# A minibinder on the helical face of a CYTH domain

The binder covers a mostly helical surface of a CYTH domain-containing protein from Gemmatimonadota. One target helix presents alanines alongside glutamates, bordered by short loops and the end of another helix. The 84-residue minibinder lays its second and third helices across this patch. All structures and effects on binding here are computed, not measured.

Target sequence: MREVELKAAVDDLAKRRRAIEAAGAVLSFEGKISDRRYDFASGELSGRDEVLRTRRYQSSASTRTYLDWKGPTEKNGAYKVREEITAPVEDFDSLEKILERLGLTLRWEIDREIAQYQLAGAIIRFETYPRMDVLVEVEGEPAIIEAAIEAVGLPRGTFTSERLPDFVKKFEDRTGVRAAMSDRELTGDYGLRDTAN

Starting binder: MPEDYSPAKREAVRALRREMERAKAEGEPGEDYAGVLRVILVQLNQGEPERAARLIRRFLALAENLPPERRRFLEAAYEVFASS

Predicted starting complex, target first:
């Protein structure tokens, strides 16, 4: 199944959550997501437009960790599409050691609070970052995510296939304040982002 | 349902609700279609028929393997809500 994804900046999180709930969206996850991205020193994966990532989900009830690979980005009209392969990982510390031994290095950290909903075959995910705009992501088949977009109620034109860095740049340009995408960056430590460029 | 809807619009809203219930009764195969119909109905009940018509048109343009009878149904609904 080809996954299609669009993002928009959110004006009022509580309003938008109420809107999709009124349209029948059901909350499927609420909690913290911690993402870490890895690449070879050469940038080989990013050079092929691939992503190797670990993702940790932390709710009040459980913690789950996954290793993800994302293939090159394709556009299907106004939608963003890429293949995704996911494997659950019980021992995250051992996985990180294996990645290090293979020559993979940590390139990005992203920490966010998530409210994720299901609306029919679409996923609607609200993402709150340490210091950045709140975003909403809609994911699913093209015909279904158009209904999800309408349920959110933001102007259709605000939903784009742009990547997270584009939204970060827009925030920084608008506010004059450097975004913090991880707990580390919120403390002032931008070492990973500064060296990854 | 907004009280200022024409009889044709009111009948189309009722038809959309019946279509949604039929789709829900199919279980998983009908779940996506029923979900889209629910969003259309929410917009119509909020008095926004032009938004509902645009959603119907986008769904018709993007849906793959939509049964011909469902396509005809939605096309008829579109005509009702796109008209002034």
């Amino acid at each position: 199944m080809r996954e299609v994804e669009l993002k928009a900046a959110v004006d009022d999180l509580a309003k938008r959550r109420r809107a999709i709930e009124a349209a029948g969206a059901v909350l499927s996850f609420e909690g913290k997501i911690s993402d870490r991205r890895y690449d070879f020193a050469s940038g080989e994966l990013s050079g092929r437009d691939e992503v190797l990532r670990t993702r940790r989900y932390q709710s009040s009830a459980s913690t789950r960790t996954y290793l993800d690979w994302k293939g090159p980005t394709e556009k299907n009209g106004a939608y963003k599409v890429r293949e995704e392969i996911t494997a659950p990982v019980e021992d995250f510390d051992s996985l990180e050691k294996i990645l290090e031994r293979l020559g993979l290095t940590l390139r990005w950290e992203i920490d966010r609070e998530i409210a994720q909903y299901q609306l029919a075959g679409a996923i609607i995910r609200f993402e709150t970052y340490p210091r950045m705009d709140v975003l909403v992501e809609v994911e699913g088949e093209p015909a279904i995510i158009e209904a999800a977009i309408e349920a959110v109620g933001l102007p259709r034109g605000t939903f784009t296939s742009e990547r997270l860095p584009d939204f970060v740049k827009k925030f920084e340009d608008r506010t004059g304040v450097r975004a913090a995408m991880s707990d580390r960056e919120l403390t002032g430590d931008y070492g990973l982002r500064d060296t990854a460029n | 349902m907004p009280e200022d809807y024409s009889p044709a619009k009111r009948e189309a809203v009722r038809a959309l609700r019946r279509e949604m219930e039929r789709a829900k009764a199919e279980g998983e195969p009908g779940e996506d279609y029923a979900g889209v119909l629910r969003v259309i109905l929410v917009q119509l009940n909020q008095g926004e028929p032009e938004r509902a018509a645009r959603l119907i048109r986008r769904f018709l343009a993007l849906a793959e393997n939509l049964p011909p009878e469902r396509r005809r149904f939605l096309e008829a609904a579109y005509e009702v809500f796109a008209s002034s």

Each mutant is built from, and compared with, the best binder so far, called the working design.

## The alanine patch and Glu150

The V39A, F59L mutant's affinity is estimated to be far lower than that of the starting design. Binder Val39 originally rests on target Ala147, Glu150 and Ala151, and binder Phe59 on target Ala143. Both replacements remove nonpolar bulk, which may leave the patch poorly covered, but the mutant has no reliable placement and neither change can be singled out.

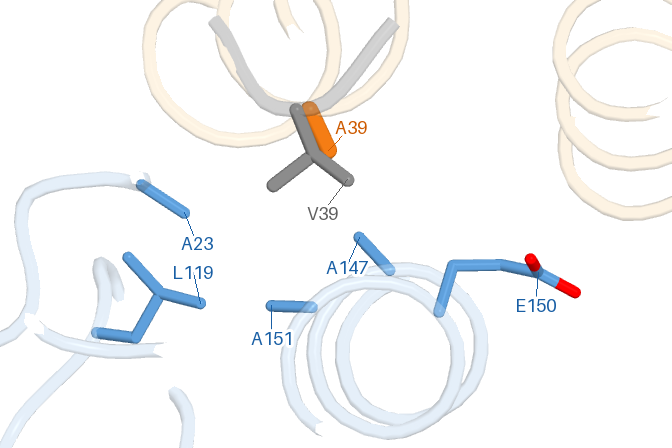
V39A overlaid on the earlier pose, with the old side chain gray, the new one orange, and target residues including Ala147, Glu150 and Ala151 blue. Each close-up shows one of several predicted models, with close polar atoms joined by dashes; a bond that most other predictions lack is treated as absent in the text.

Should the binder carry V39I and R58K, its affinity is predicted to rise. In helix 2, Ile39 keeps target Ala147 and Ala151 and trades Glu150 for Leu119, plausibly a better partner for a hydrocarbon side chain. In helix 3, Lys58 retains the salt bridge to target Glu146, loses the one to Glu150, and remains near the like-charged Arg156. Their contributions cannot be separated, and both enter the working design.

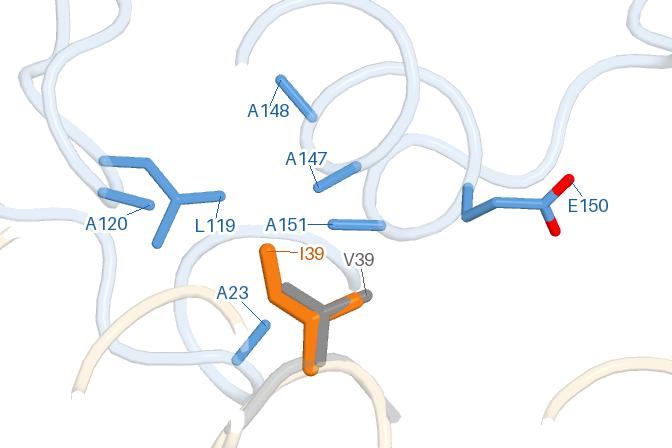
V39I with target Leu119, Ala147, Glu150 and Ala151.

The Q43K mutant is also kept, with better predicted binding. Binder Gln43 hydrogen-bonds to target Glu150, whereas Lys43 lies against that residue and bonds to its backbone. A positive charge near the glutamate may help, although no salt bridge appears.

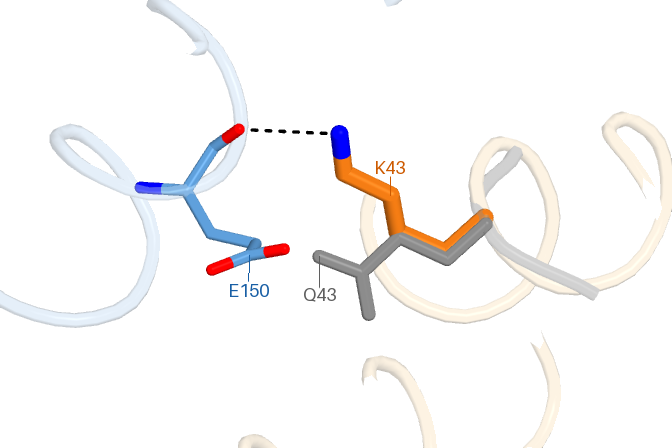
Q43K beside target Glu150.

The affinity of the K43E, R51I mutant is estimated to be far below the working design's, and no dependable pose emerges. Binder Lys43 and Arg51 both engage target Glu150, the arginine through a salt bridge. Removing both positive charges while adding a negative one probably makes this neighborhood repulsive.

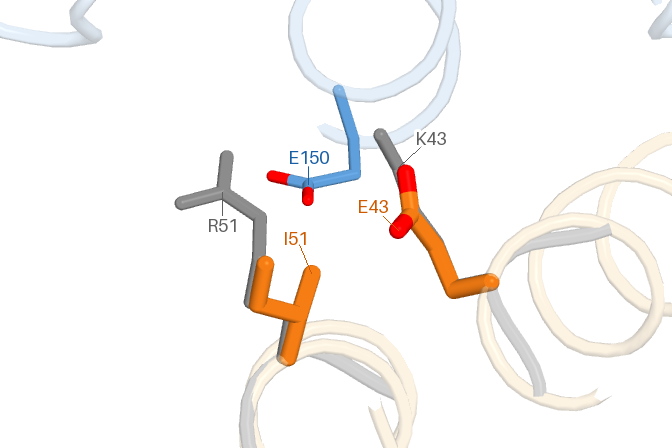
K43E and R51I overlaid on the earlier pose, near target Glu150.

## Along binder helix 3

With R57A, affinity is expected to hold roughly steady. Neither arginine nor alanine at this binder position makes lasting contact with the target, which likely explains the indifference. The working design retains Arg57.

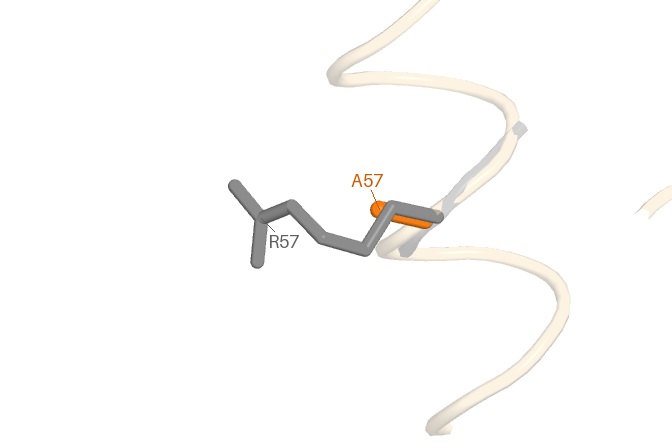
R57A, with no target residue close enough to draw.

The L55A mutant is dropped, as it is predicted to bind far worse. Binder Leu55 lies against target Ala147 and Glu150, while alanine only grazes Glu150. The target's alanine projects just a methyl group, so the binder probably has to supply the reach that closes the gap.

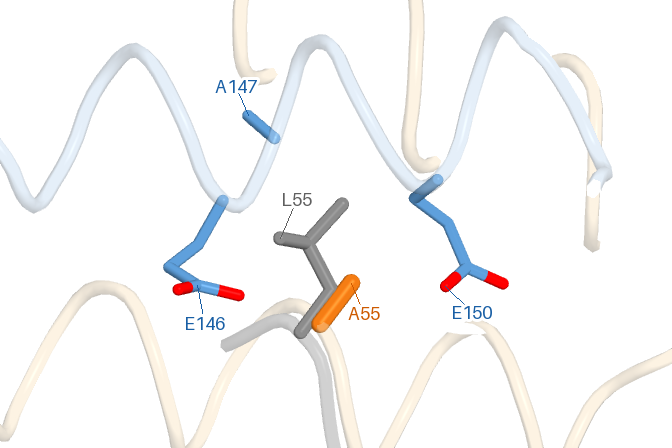
L55A facing target Glu146, Ala147 and Glu150.

## Around target Ala147 and the Ala120 loop

For V36Y with R51H, estimated affinity is far lower than the working design's. Binder Val36 sits on target Ala147, where a tyrosine ring may not fit, and histidine, short and mostly uncharged, is a poor substitute in Arg51's salt bridge to target Glu150. Either could be responsible, since the mutant cannot be placed with confidence.

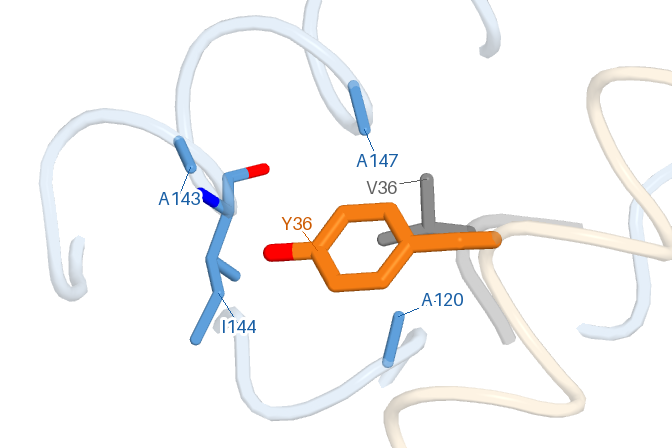
V36Y with target Ala120, Ala143, Ile144 and Ala147.

Should the binder carry D32H and K43L, its predicted affinity rises. In helix 2, Asp32 touches target Ala120 and hydrogen-bonds to the Gly121 backbone; His32 gives up that bond and rests against both residues. Leu43 loses lysine's backbone bond and only brushes target Glu150. The ring's fit against the loop may outweigh these losses, though neither replacement is tested alone. Both pass into the working design, so a charge at 43 appears dispensable.

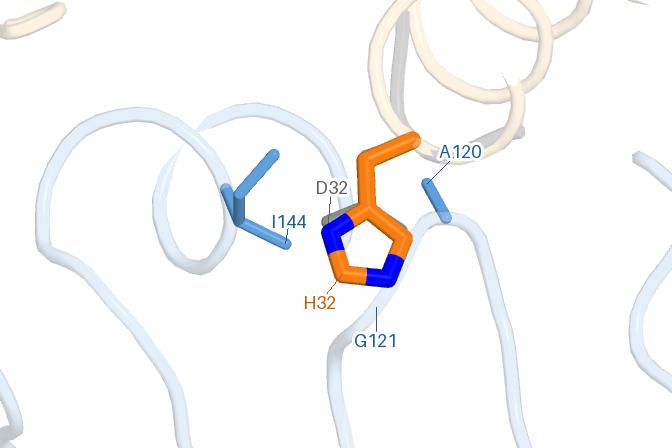
D32H with target Ala120, Gly121 and Ile144.

## The helix end at target Pro142 and Ala143

The F59Y, A63L mutant is set aside, with weaker predicted binding. Binder Tyr59 covers target Ala143 as phenylalanine does, and Leu63, in the loop after helix 3, skims it just as alanine does. These nearly unchanged contacts do not explain the loss.

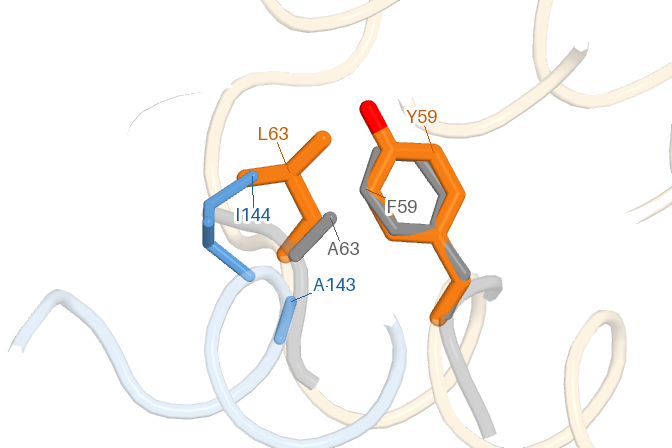
F59Y and A63L near target Ala143 and Ile144.

The L62Y mutant's affinity is estimated to be lower than the working design's. Binder Leu62, in helix 3, sits against target Pro142 and Ala143; tyrosine keeps both and also reaches Glu146. The added contact brings no benefit, perhaps because the rigid ring fits this helix end less comfortably.

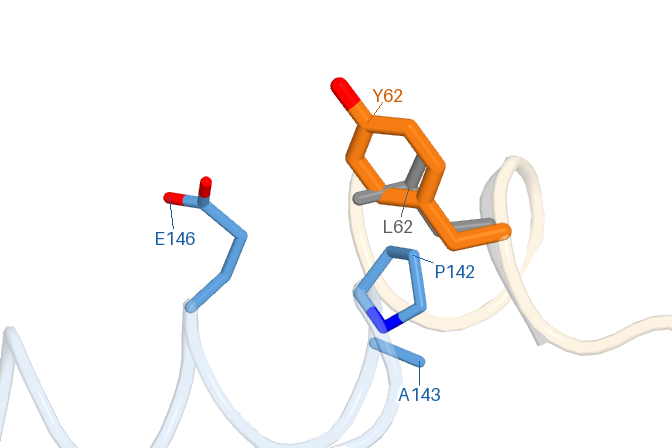
L62Y with target Pro142, Ala143 and Glu146.

## Between target Ala23 and Leu119

Given R38G and I39V, affinity is expected to fall. Binder Arg38, in helix 2, lies along target Ala23 and Gly24 and hydrogen-bonds to the Ala23 backbone. Glycine holds none of these contacts and tends to destabilize helices. Val39 again touches target Glu150 in place of Leu119. Either change could contribute, and neither is kept.

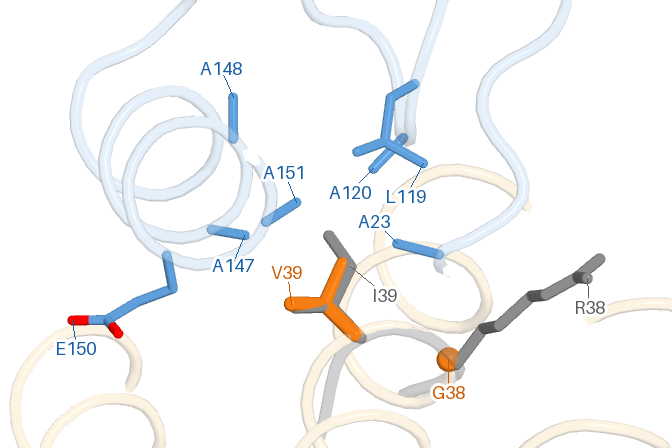
I39V and R38G with target Ala23, Leu119, Ala147 and Ala151.

The I39L mutant is discarded, with far worse predicted binding. Leucine still meets target Leu119 and Ala147 but loses Ala151. Elsewhere on helix 2, His32 leaves target Ala120, Val36 leaves Ala147, and Arg38 loses its hydrogen bond, while binder Lys58 regains its salt bridge to Glu150. Leucine and isoleucine are isomers, so moving the branch point seems enough to unsettle the helix's seating.

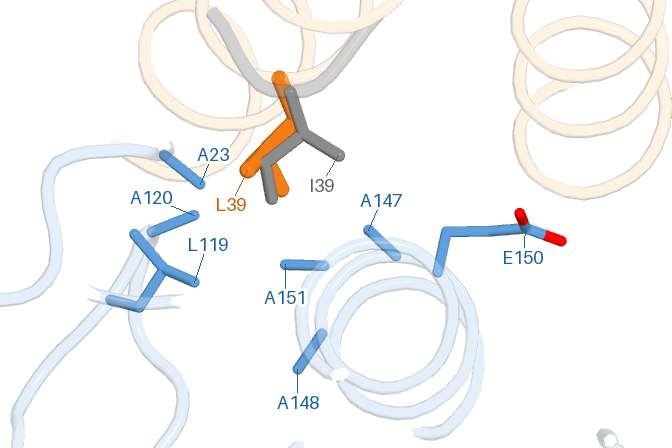
I39L with target Leu119, Ala147 and Ala151.

## The flanks of the central patch

For L43V with F59W, estimated affinity is close to the working design's. Binder Val43 gives up leucine's faint contact with target Glu150, and Trp59 only skims the Ala143 that phenylalanine covers. Both positions may have some latitude, or the effects may cancel. The working design stays unchanged.

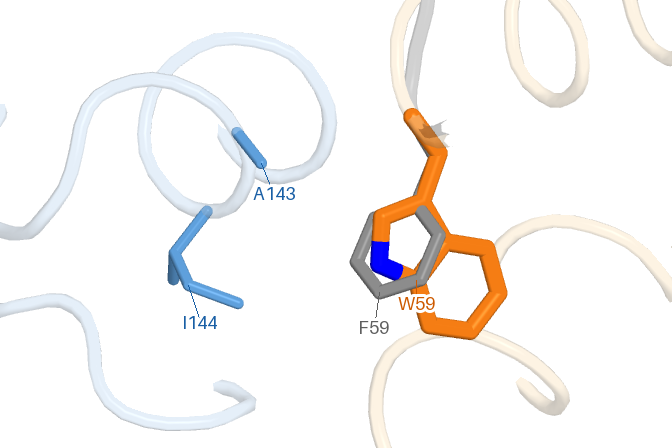
F59W near target Ala143 and Ile144.

Should the binder carry V42E, its affinity is predicted to fall sharply, with no trustworthy pose. Binder Val42, in helix 2, rests on target Ala23. Glutamate there would probably have to shed water against a methyl group that cannot compensate its charge.

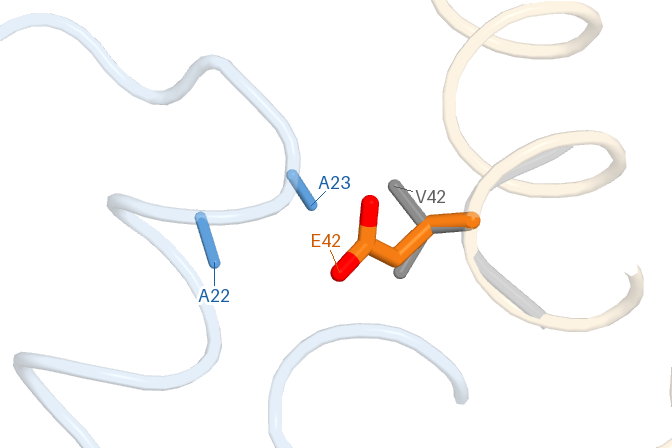
V42E overlaid on the earlier pose, beside target Ala22 and Ala23.

The V36L, E64Y mutant is dropped, with much weaker modelled binding. Binder Val36 sits snugly on target Ala147, whereas leucine makes only glancing contact with it and Ala120. In the binder's loop, Tyr64 exchanges glutamate's salt bridge to target Arg2 for a light touch on Met1. Binder Arg38 also loses its hydrogen bond. Poorer fit and the missing charge pair may both matter.

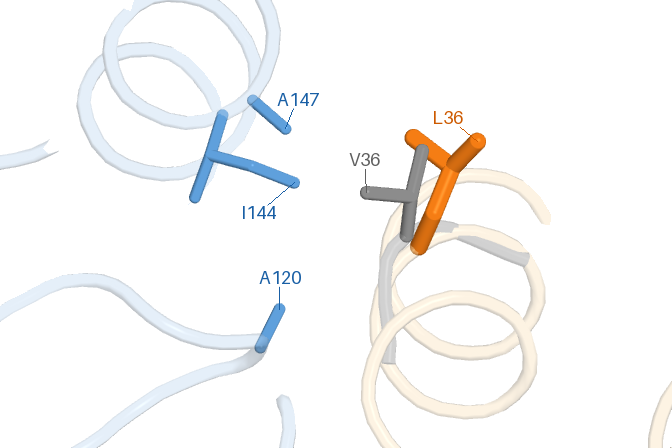
V36L with target Ala120, Ile144 and Ala147.

## What this surface asks of a binder

The best design carries D32H, V39I, Q43L and R58K. Its interface is modelled with confidence, and its predicted binding is far better than that of the starting design.

Final binder: MPEDYSPAKREAVRALRREMERAKAEGEPGEHYAGVLRIILVLLNQGEPERAARLIRKFLALAENLPPERRRFLEAAYEVFASS

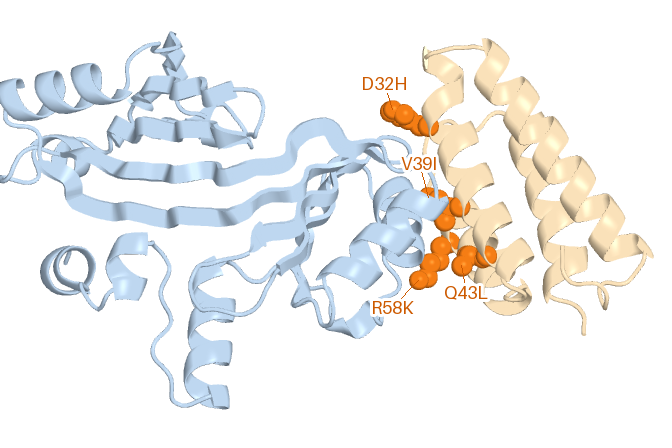
The final complex, with the target pale blue, the binder pale orange, and side chains that differ from the start as orange spheres.

The predictions favor a closely fitted nonpolar center: binder Ile39 across target Leu119, Ala147 and Ala151, Leu55 over Ala147 and Glu150, Val42 on Ala23, and Leu62 on Pro142 and Ala143. Single replacements support each of these choices. Val36 on target Ala147, Phe59 on Ala143 and His32 on the Ala120 loop complete the packing, though their evidence comes from paired changes.

Around that center, and likewise on paired evidence, the favored design sets binder Arg51 against target Glu150, Lys58 against Glu146 and Glu64 against Arg2, with Arg38 bonding to the Ala23 backbone. Binder position 57 tolerates alanine, and 43 accommodates lysine or leucine.

The predictions argue against shortening Leu55, swapping Ile39 for leucine, placing tyrosine at 62 or introducing glutamate at 42. More tentatively, they discourage enlarging Val36 or removing Arg51's charge. On this alanine-rich surface, side-chain shape appears to matter as much as hydrophobicity.